A nanobody against bacterial 8-oxo-dGTP diphosphatase: design review

Target, bacterial 8-oxo-dGTP diphosphatase: MTHVVVGIIIKNTKPESYLLVSSIKDFGKYTGYYYPVGGHVDEGEGELGALKRETKEELNVNIIKAKKIVDTDSDIKNQKTSWYLCEIDSYNFNIDSRELKDVGFFTKEEMGKMNIWPATKKIFKKYIFNKN
Starting nanobody: QVQLVESGGGLVQAGGSLRLSCAASRSISSIDVMGWYRQAPGKQRELVADITDDGDTNYADSVKGRFTIARDNAKNTAYLQMNSLKPEDTAVYYCNAVYFAGTPTKLWGQGTQVTVSS

Backbone model:
Amino acid sequence: MTHVVVGIIIKNTKPESYLLVSSIKDFGKYTGYYYPVGGHVDEGEGELGALKRETKEELNVNIIKAKKIVDTDSDIKNQKTSWYLCEIDSYNFNIDSRELKDVGFFTKEEMGKMNIWPATKKIFKKYIFNKN
Amino acid sequence: QVQLVESGGGLVQAGGSLRLSCAASRSISSIDVMGWYRQAPGKQRELVADITDDGDTNYADSVKGRFTIARDNAKNTAYLQMNSLKPEDTAVYYCNAVYFAGTPTKLWGQGTQVTVSS
């Protein structure tokens, strides 16, 4: 059973913007597509602990606020994905260029014009952009 | 735990046809891209064809018009129909799955040999 955590990091700009990254790796049609930070929940680790660790490893920043949005299941791996809305302490990213091609904050309007992984688009549409 | 298993390879005369299958051990409805790569001895692995979950296809120029990729989510299987085979098509063919479930991920099958005799 695989457990993954994803952090949708919000920046309180006007309008609000969200942190997305893209991978240097070849994913065919989806090469260079954007997604939020995240990773596997290790044995004995909590969801928030994993999210903090992954964010520190990928971006070298600390999560200071987090709110769980939803759990989603995947048929493909017996996988659970836990999605969080987050804020971070710094916007001075130190990314690992062997893994990540880009990192940036994007507004809803900008995201509508970008190549974003379908699963990420679905979660933003349902839980972030349709929020009252 | 997800495994991709290729089948349908073998020896065929030039001009002949083969149909490769890639069976997933679990549902493929969550897989964003299913595809086929091939690797001839001493060469790098190259894309042959891929297909997205909404049906968009992409083909290498060398196989366009001869190969057709399809996916059947009900059977958890992707197919590569290979027609008008040439000796240059000889390679190990690998099934590939690309998906996002918290992170972008690639999975590979074990490969199936296709040999096209002249």

The target is an enzyme that hydrolyses the oxidized nucleotide 8-oxo-dGTP. Both chains are numbered sequentially as shown. Everything here is computed: a structure prediction model supplied the poses, and its interface score, not an assay, decided each outcome.

The modelled site on the target mixes greasy and charged ground. F27, Y35, W117 and A119 offer an apolar, largely aromatic surface; I76 and K77 form a second patch; K29 and Y30 sit on a nearby loop; and strand residues V4, Q79 and T81 lie between. In the starting design, the binder's CDR3 did most of the work. V98, F100 and P104 covered the aromatic surface, Y99 lay on I76 and K77, A101 made a backbone hydrogen bond to Q79, and K106 reached D26 and F27. CDR1 touched I76 and Y30, while CDR2 approached K29. Each mutant below was built on the best design so far, called the template.

The first mutant was D56S+Y99S. D56, in CDR2, formed a salt bridge with the target's K29, and Y99, in CDR3, lay against I76 and K77. If I had to sum up D56S+Y99S in a word, it'd be worse, as a prediction, and the template stood. Neither serine could be placed reliably. Serine has neither the charge of D56 nor the ring of Y99, so either loss may have hurt; the pair does not say which.

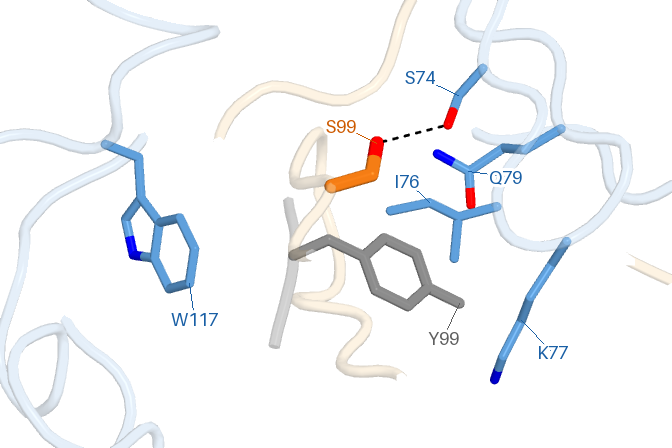
Close-up of Y99S, old side chain gray and new one orange, with target residues S74, I76, K77, Q79 and W117 in blue. Throughout, dashed lines are the polar contacts of just the one model drawn; some don't hold up in repeat predictions, and the text doesn't count them.

Next came G102D+T103D, two neighbours in CDR3. G102 only grazed V4, V6, P36, Q79 and T81 on the target, and T103 rested on G38. What was modelled here was G102D+T103D, and it appeared to impair binding to the target, so the template was kept. The model gave no dependable placement for either aspartate. A plausible reason is that two negative charges suit poorly a spot lined partly by apolar V4, V6 and P36.

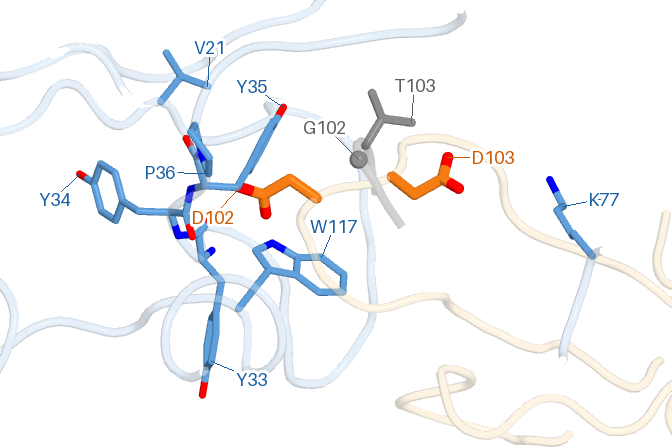
Close-up of G102D+T103D, the mutant laid onto the template's pose, near target residues Y35, P36, K77 and W117.

D32W+G102Y followed. D32, in CDR1, lay against the target's Y30, and G102 was still the lightly touching glycine of CDR3. As a variant of the template, D32W+G102Y was a weaker predicted binder of the target, and it was not carried forward. Neither new ring had a trustworthy position. Both edits swap a small residue for a bulky one, so crowding is a fair guess, though the two effects cannot be separated.

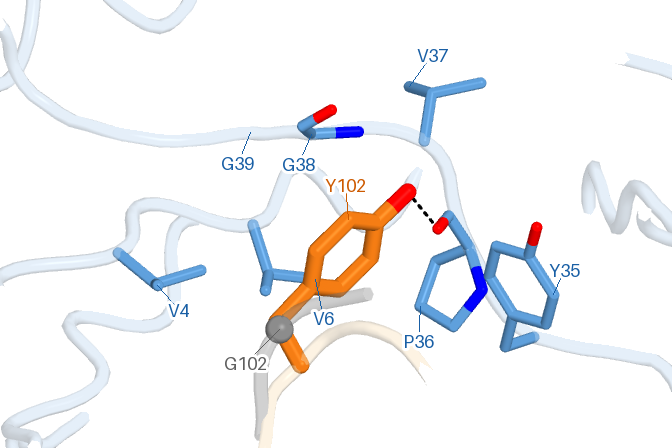
Close-up of G102Y, with target residues V4, V6, Y35, P36 and G38 among those drawn.

A101D was a single edit in CDR3. A101 had made only its backbone hydrogen bond to the target's Q79. Relative to the template, A101D made the nanobody a far better predicted binder of the target, and it became the new template. D101 lay against V4, hydrogen-bonded H40 and made a backbone hydrogen bond to T81. Y37 gained a hydrogen bond to D26 and T103 a contact with V4, while S30 left I76 and D56 lost its salt bridge with K29. The likely gain is a longer, polar side chain that reaches more of the target than alanine's methyl.

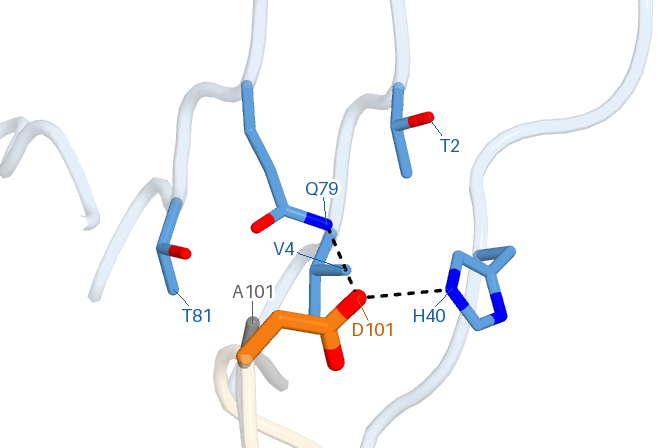
Close-up of A101D, with target residues T2, V4, H40, Q79 and T81.

P104R changed a CDR3 proline that sat on F27, Y35 and W117, the target's aromatic surface. If I had to sum up P104R in a word, it'd be worse, and by a wide predicted margin; the template was unchanged. The arginine had no reliable pose. A long, charged side chain is probably a poor replacement for a compact apolar one on aromatic ground.

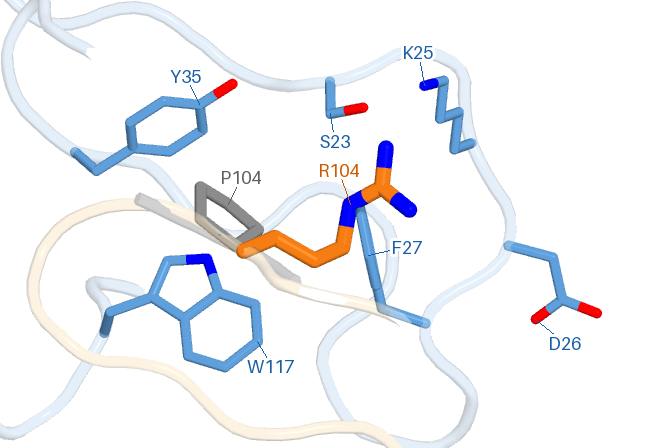
Close-up of P104R, the mutant laid onto the template's pose, with target residues F27, Y35 and W117 among those drawn.

F100S tested the neighbouring contact. F100, also in CDR3, lay against the target's Y35, W117 and A119. What was modelled was F100S, and it appeared to impair binding to the target severely, leaving the template in place. S100 could not be positioned with confidence. Serine is small and polar, so the probable cost is the aromatic, apolar contact that phenylalanine supplied.

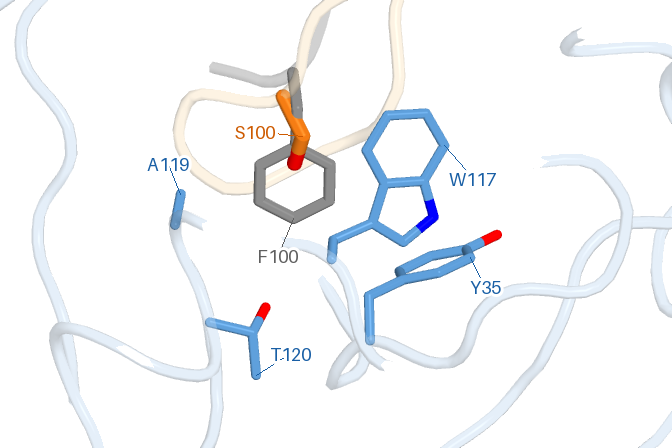
Close-up of F100S, with target residues Y35, W117, A119 and T120.

D101A+T105W+K106A put alanine back at 101 alongside two further CDR3 edits. D101 touched V4, H40 and T81; T105 grazed F27 and H40; K106 hydrogen-bonded the backbone of D26 and lay on F27. As a variant of the template, D101A+T105W+K106A was about as effective a predicted binder, and the template was retained. The pose shifted. A101 and W105 made only light contacts, and A106 kept F27. D32 exchanged Y30 for a salt bridge with K77, and T52 lost K29. New contacts may have offset lost ones, but three edits and a moved pose allow no finer reading.

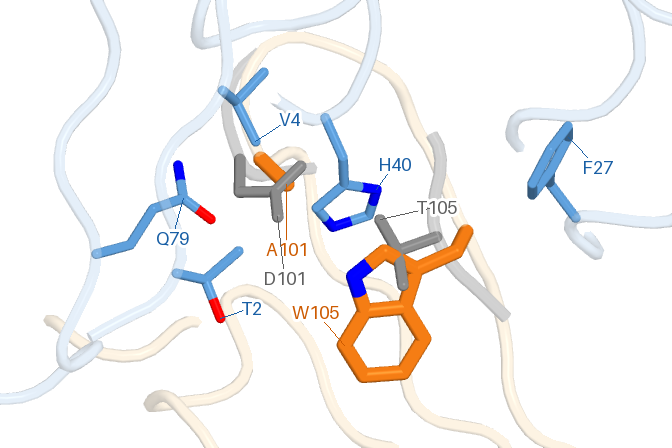
Close-up of D101A+T105W, with target residues T2, V4, F27, H40 and Q79.

D101I then tested position 101 alone, where D101 touched V4, hydrogen-bonded H40 and made its backbone bond to T81. Relative to the template, D101I made the nanobody an equivalent binder by prediction, and the template did not change. I101 kept V4 and the T81 backbone bond, lost H40 and added Q79; D56 regained its salt bridge with K29. Isoleucine's apolar bulk seems able to stand in for the acid here, so a charge at 101 is probably not essential.

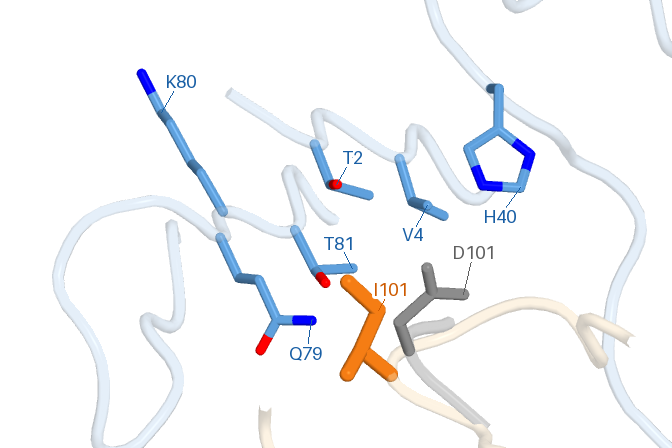
Close-up of D101I, with target residues T2, V4, H40, Q79, K80 and T81.

T105W was also tried by itself. T105, late in CDR3, made only slight contact with the target's F27 and H40. If I had to sum up T105W in a word, it'd be worse, again as a prediction, and the template remained. W105 lay against V4, while T103 lost its own contact there. The large ring may simply have taken a neighbour's place rather than adding surface.

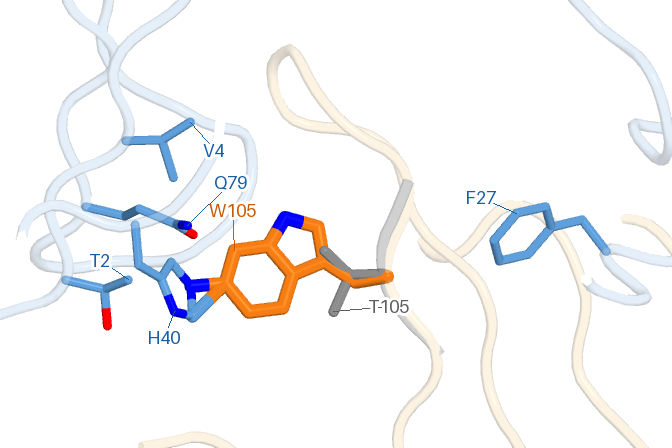
Close-up of T105W, with target residues T2, V4, F27, H40 and Q79.

D53N+Y99F+T105D combined a CDR2 edit with two in CDR3. D53 had no steady contact with the target, Y99 lay on I76, and T105 grazed F27 and H40. What was modelled was D53N+Y99F+T105D, and it appeared to enhance binding to the target greatly; it became the template. N53 still had no steady contact, F99 covered I76 and K77, and D105 formed a salt bridge with K77. Q1, V2 and S30 also gained contacts around D75 to K77, though T103 left V4. The new opposite-charge pair is the clearest likely contributor, but the three edits were not separated.

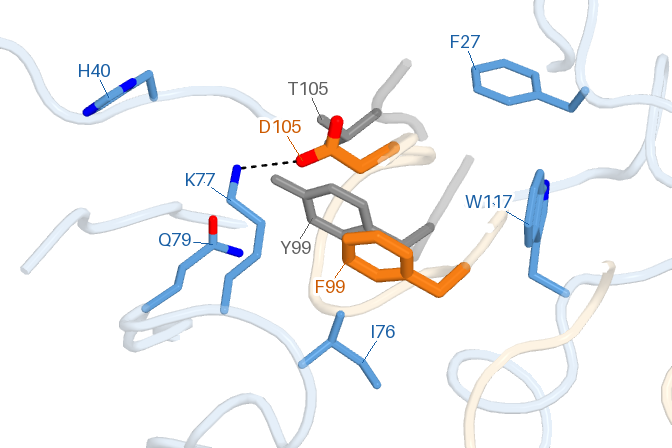
Close-up of Y99F+T105D, with target residues F27, H40, I76, K77, Q79 and W117.

V33A trimmed a CDR1 side chain that rested on the target's Y30. As a variant of the template, V33A was a stronger predicted binder of the target, and it was carried forward. A33 still touched Y30, and no other contact changed, so the contacts do not explain the gain. Relief of slight crowding by the smaller side chain is possible.

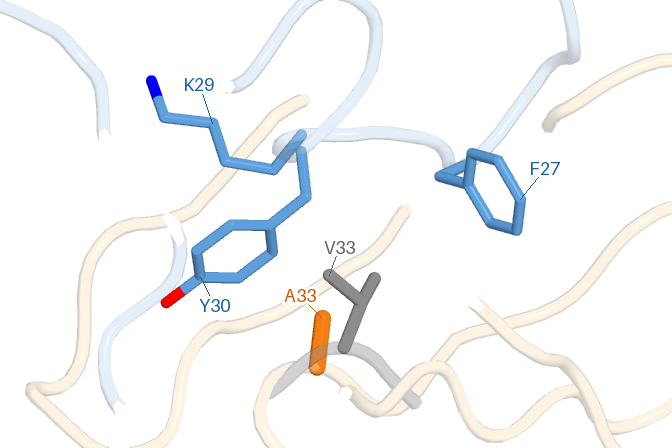
Close-up of V33A, with target residues F27, K29 and Y30.

I31F+D56L+F99L spanned all three loops. I31, in CDR1, lay on I76; D56 touched K29 only lightly; F99 covered I76 and K77. Relative to the template, I31F+D56L+F99L made the nanobody a poorer predicted binder, and it was set aside. F31 and L99 kept their predecessors' contacts, but L56 had no steady one. Elsewhere Q1 lost K77 and S30 lost its hydrogen bond to D75, while Y37 gained one to the backbone of G28. The loss of polar contact around the patch may matter, though no single edit can be blamed.

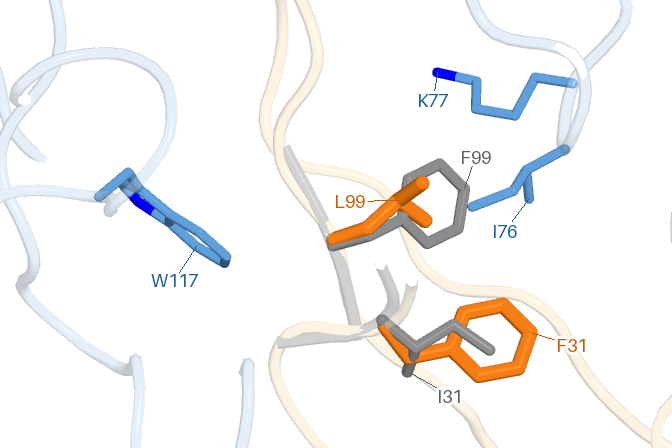
Close-up of I31F+F99L, with target residues I76, K77 and W117.

A33L+F99R+T103R added bulk and charge. A33 touched Y30, F99 covered I76 and K77, and T103 grazed V4 and G39. If I had to sum up A33L+F99R+T103R in a word, it'd be worse, with a large predicted drop, and the template held. L33 reached G28 and Y30, R99 formed a salt bridge with D75, and R103 paired with E54 and E58. Yet V2 lost I76, Q1 lost K77, and D101 came close to the like-charged D75. The new salt bridges probably did not repay the apolar contact given up.

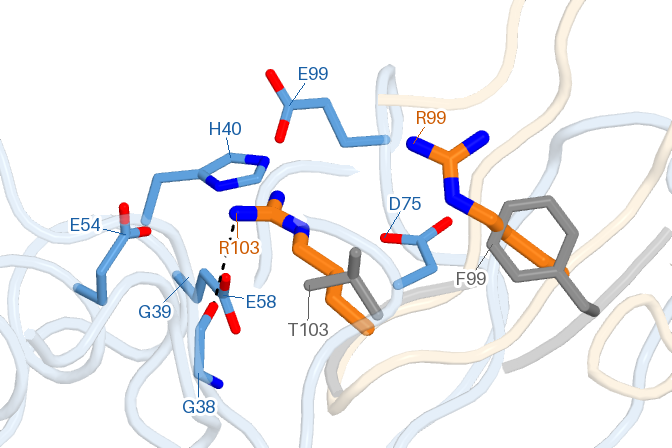
Close-up of F99R+T103R, with target residues G38, G39, H40, E54, E58, D75 and E99.

G102E+D105W altered two CDR3 positions. G102 grazed V4, V6 and T81, and D105 held its salt bridge with the target's K77. What was modelled was G102E+D105W, and it appeared to impair binding to the target strongly, so it was not adopted. Neither new side chain could be placed dependably. Tryptophan carries no charge to pair with K77, which may account for part of the drop; the glutamate's share is unknown.

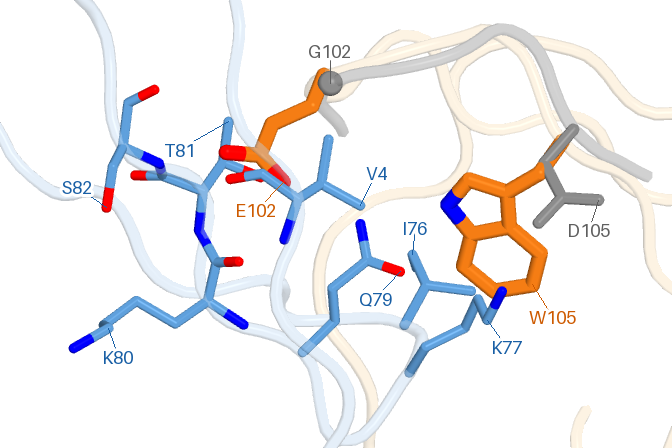
Close-up of G102E+D105W, the mutant laid onto the template's pose, with target residues V4, K77, Q79 and T81 among those drawn.

I28V+K106Q paired a CDR1 edit with one in CDR3. I28 had no steady contact with the target; K106 hydrogen-bonded the backbone of D26 and lay on F27. As a variant of the template, I28V+K106Q was a stronger predicted binder of the target, and it became the template. V28 lay against D75 and I76, and Q106 kept F27 without the D26 bond. S29 gained hydrogen bonds to D75, and Y37 one to the backbone of G28. The fuller CDR1 contact is a reasonable explanation, but the edits were not tested apart.

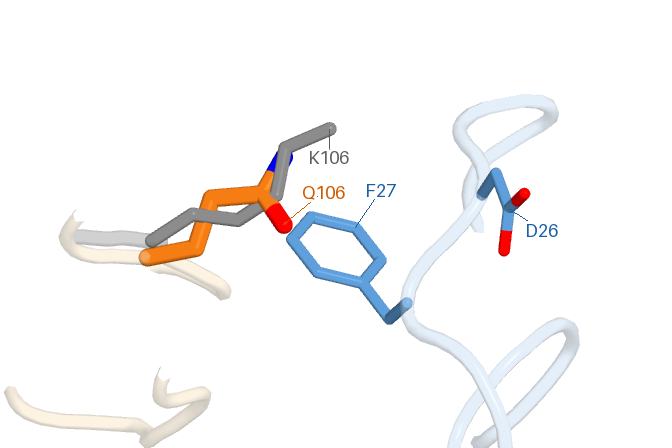
Close-up of K106Q, with target residues D26 and F27.

F99V+D105Q revisited two CDR3 positions. F99 covered I76 and K77, and D105 formed the salt bridge with K77. Relative to the template, F99V+D105Q made the nanobody a poorer predicted binder of the target, and the template stayed. V99 had no steady contact, and Q105 turned to H40. V2 lost I76 and R26 lost its hydrogen bond to the backbone of D75, while T103 regained V4. Valine lacks the ring and glutamine the charge, so both may have weakened the hold on the I76 and K77 patch.

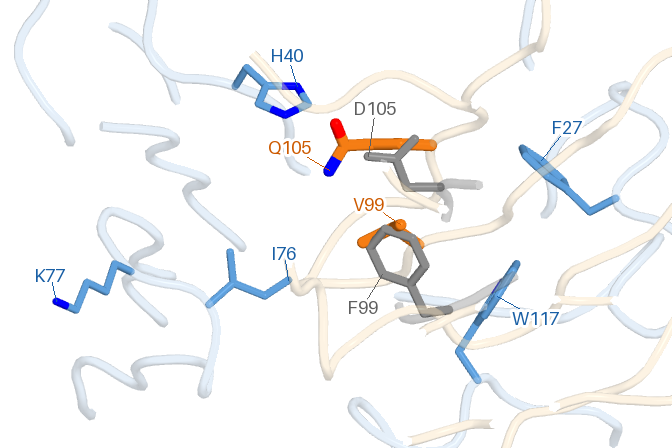
Close-up of F99V+D105Q, with target residues F27, H40, I76, K77 and W117.

The best design overall was therefore the I28V+K106Q mutant, which also carries A101D, D53N, Y99F, T105D and V33A. It was predicted to be far better than the starting nanobody, with a confidently modelled interface.

Final nanobody: QVQLVESGGGLVQAGGSLRLSCAASRSVSSIDAMGWYRQAPGKQRELVADITNDGDTNYADSVKGRFTIARDNAKNTAYLQMNSLKPEDTAVYYCNAVFFDGTPDQLWGQGTQVTVSS

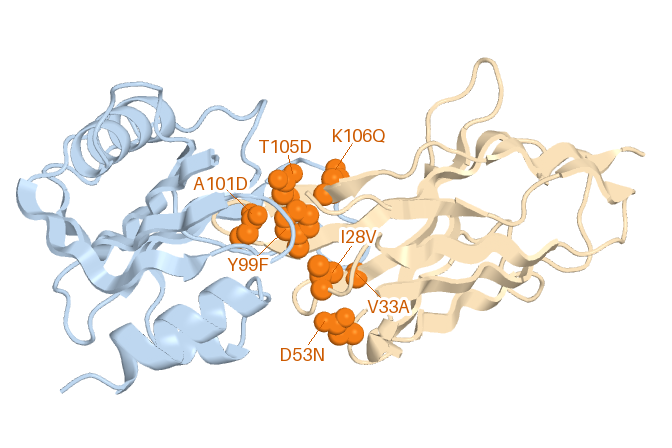
The whole final complex, target pale blue and binder pale orange, with side chains that differ from the start as orange spheres.

For this target, the predictions favor a CDR3 that keeps its apolar contacts. F100 and P104 carry the surface around Y35 and W117, and single edits to serine and arginine there were each predicted to be far worse. Position 99 seems to want an aromatic side chain over I76 and K77: mutants with serine, leucine, arginine or valine there all fell back, though always with other edits present. Position 105 favors an acid facing K77. Tryptophan alone was worse at 105 before the acid was in place, and both mutants that later removed the acid lost ground in company.

Position 101 is more forgiving. Aspartate far outdid alanine in the original setting, isoleucine matched it, and alanine was tolerated in one combination with a shifted pose. G102 is best left alone on present evidence, since aspartate, tyrosine and glutamate all appeared in weaker mutants, never by themselves. At 106, contact with F27 survived in glutamine and alanine alike, so the lysine looks dispensable.

In CDR1, a small residue at 33 is favored beside Y30, and contacts from positions 28 to 31 with D75 and I76 are worth preserving. What to avoid is charge or lost bulk on the aromatic surface, and new salt bridges bought by giving up the I76 and K77 patch.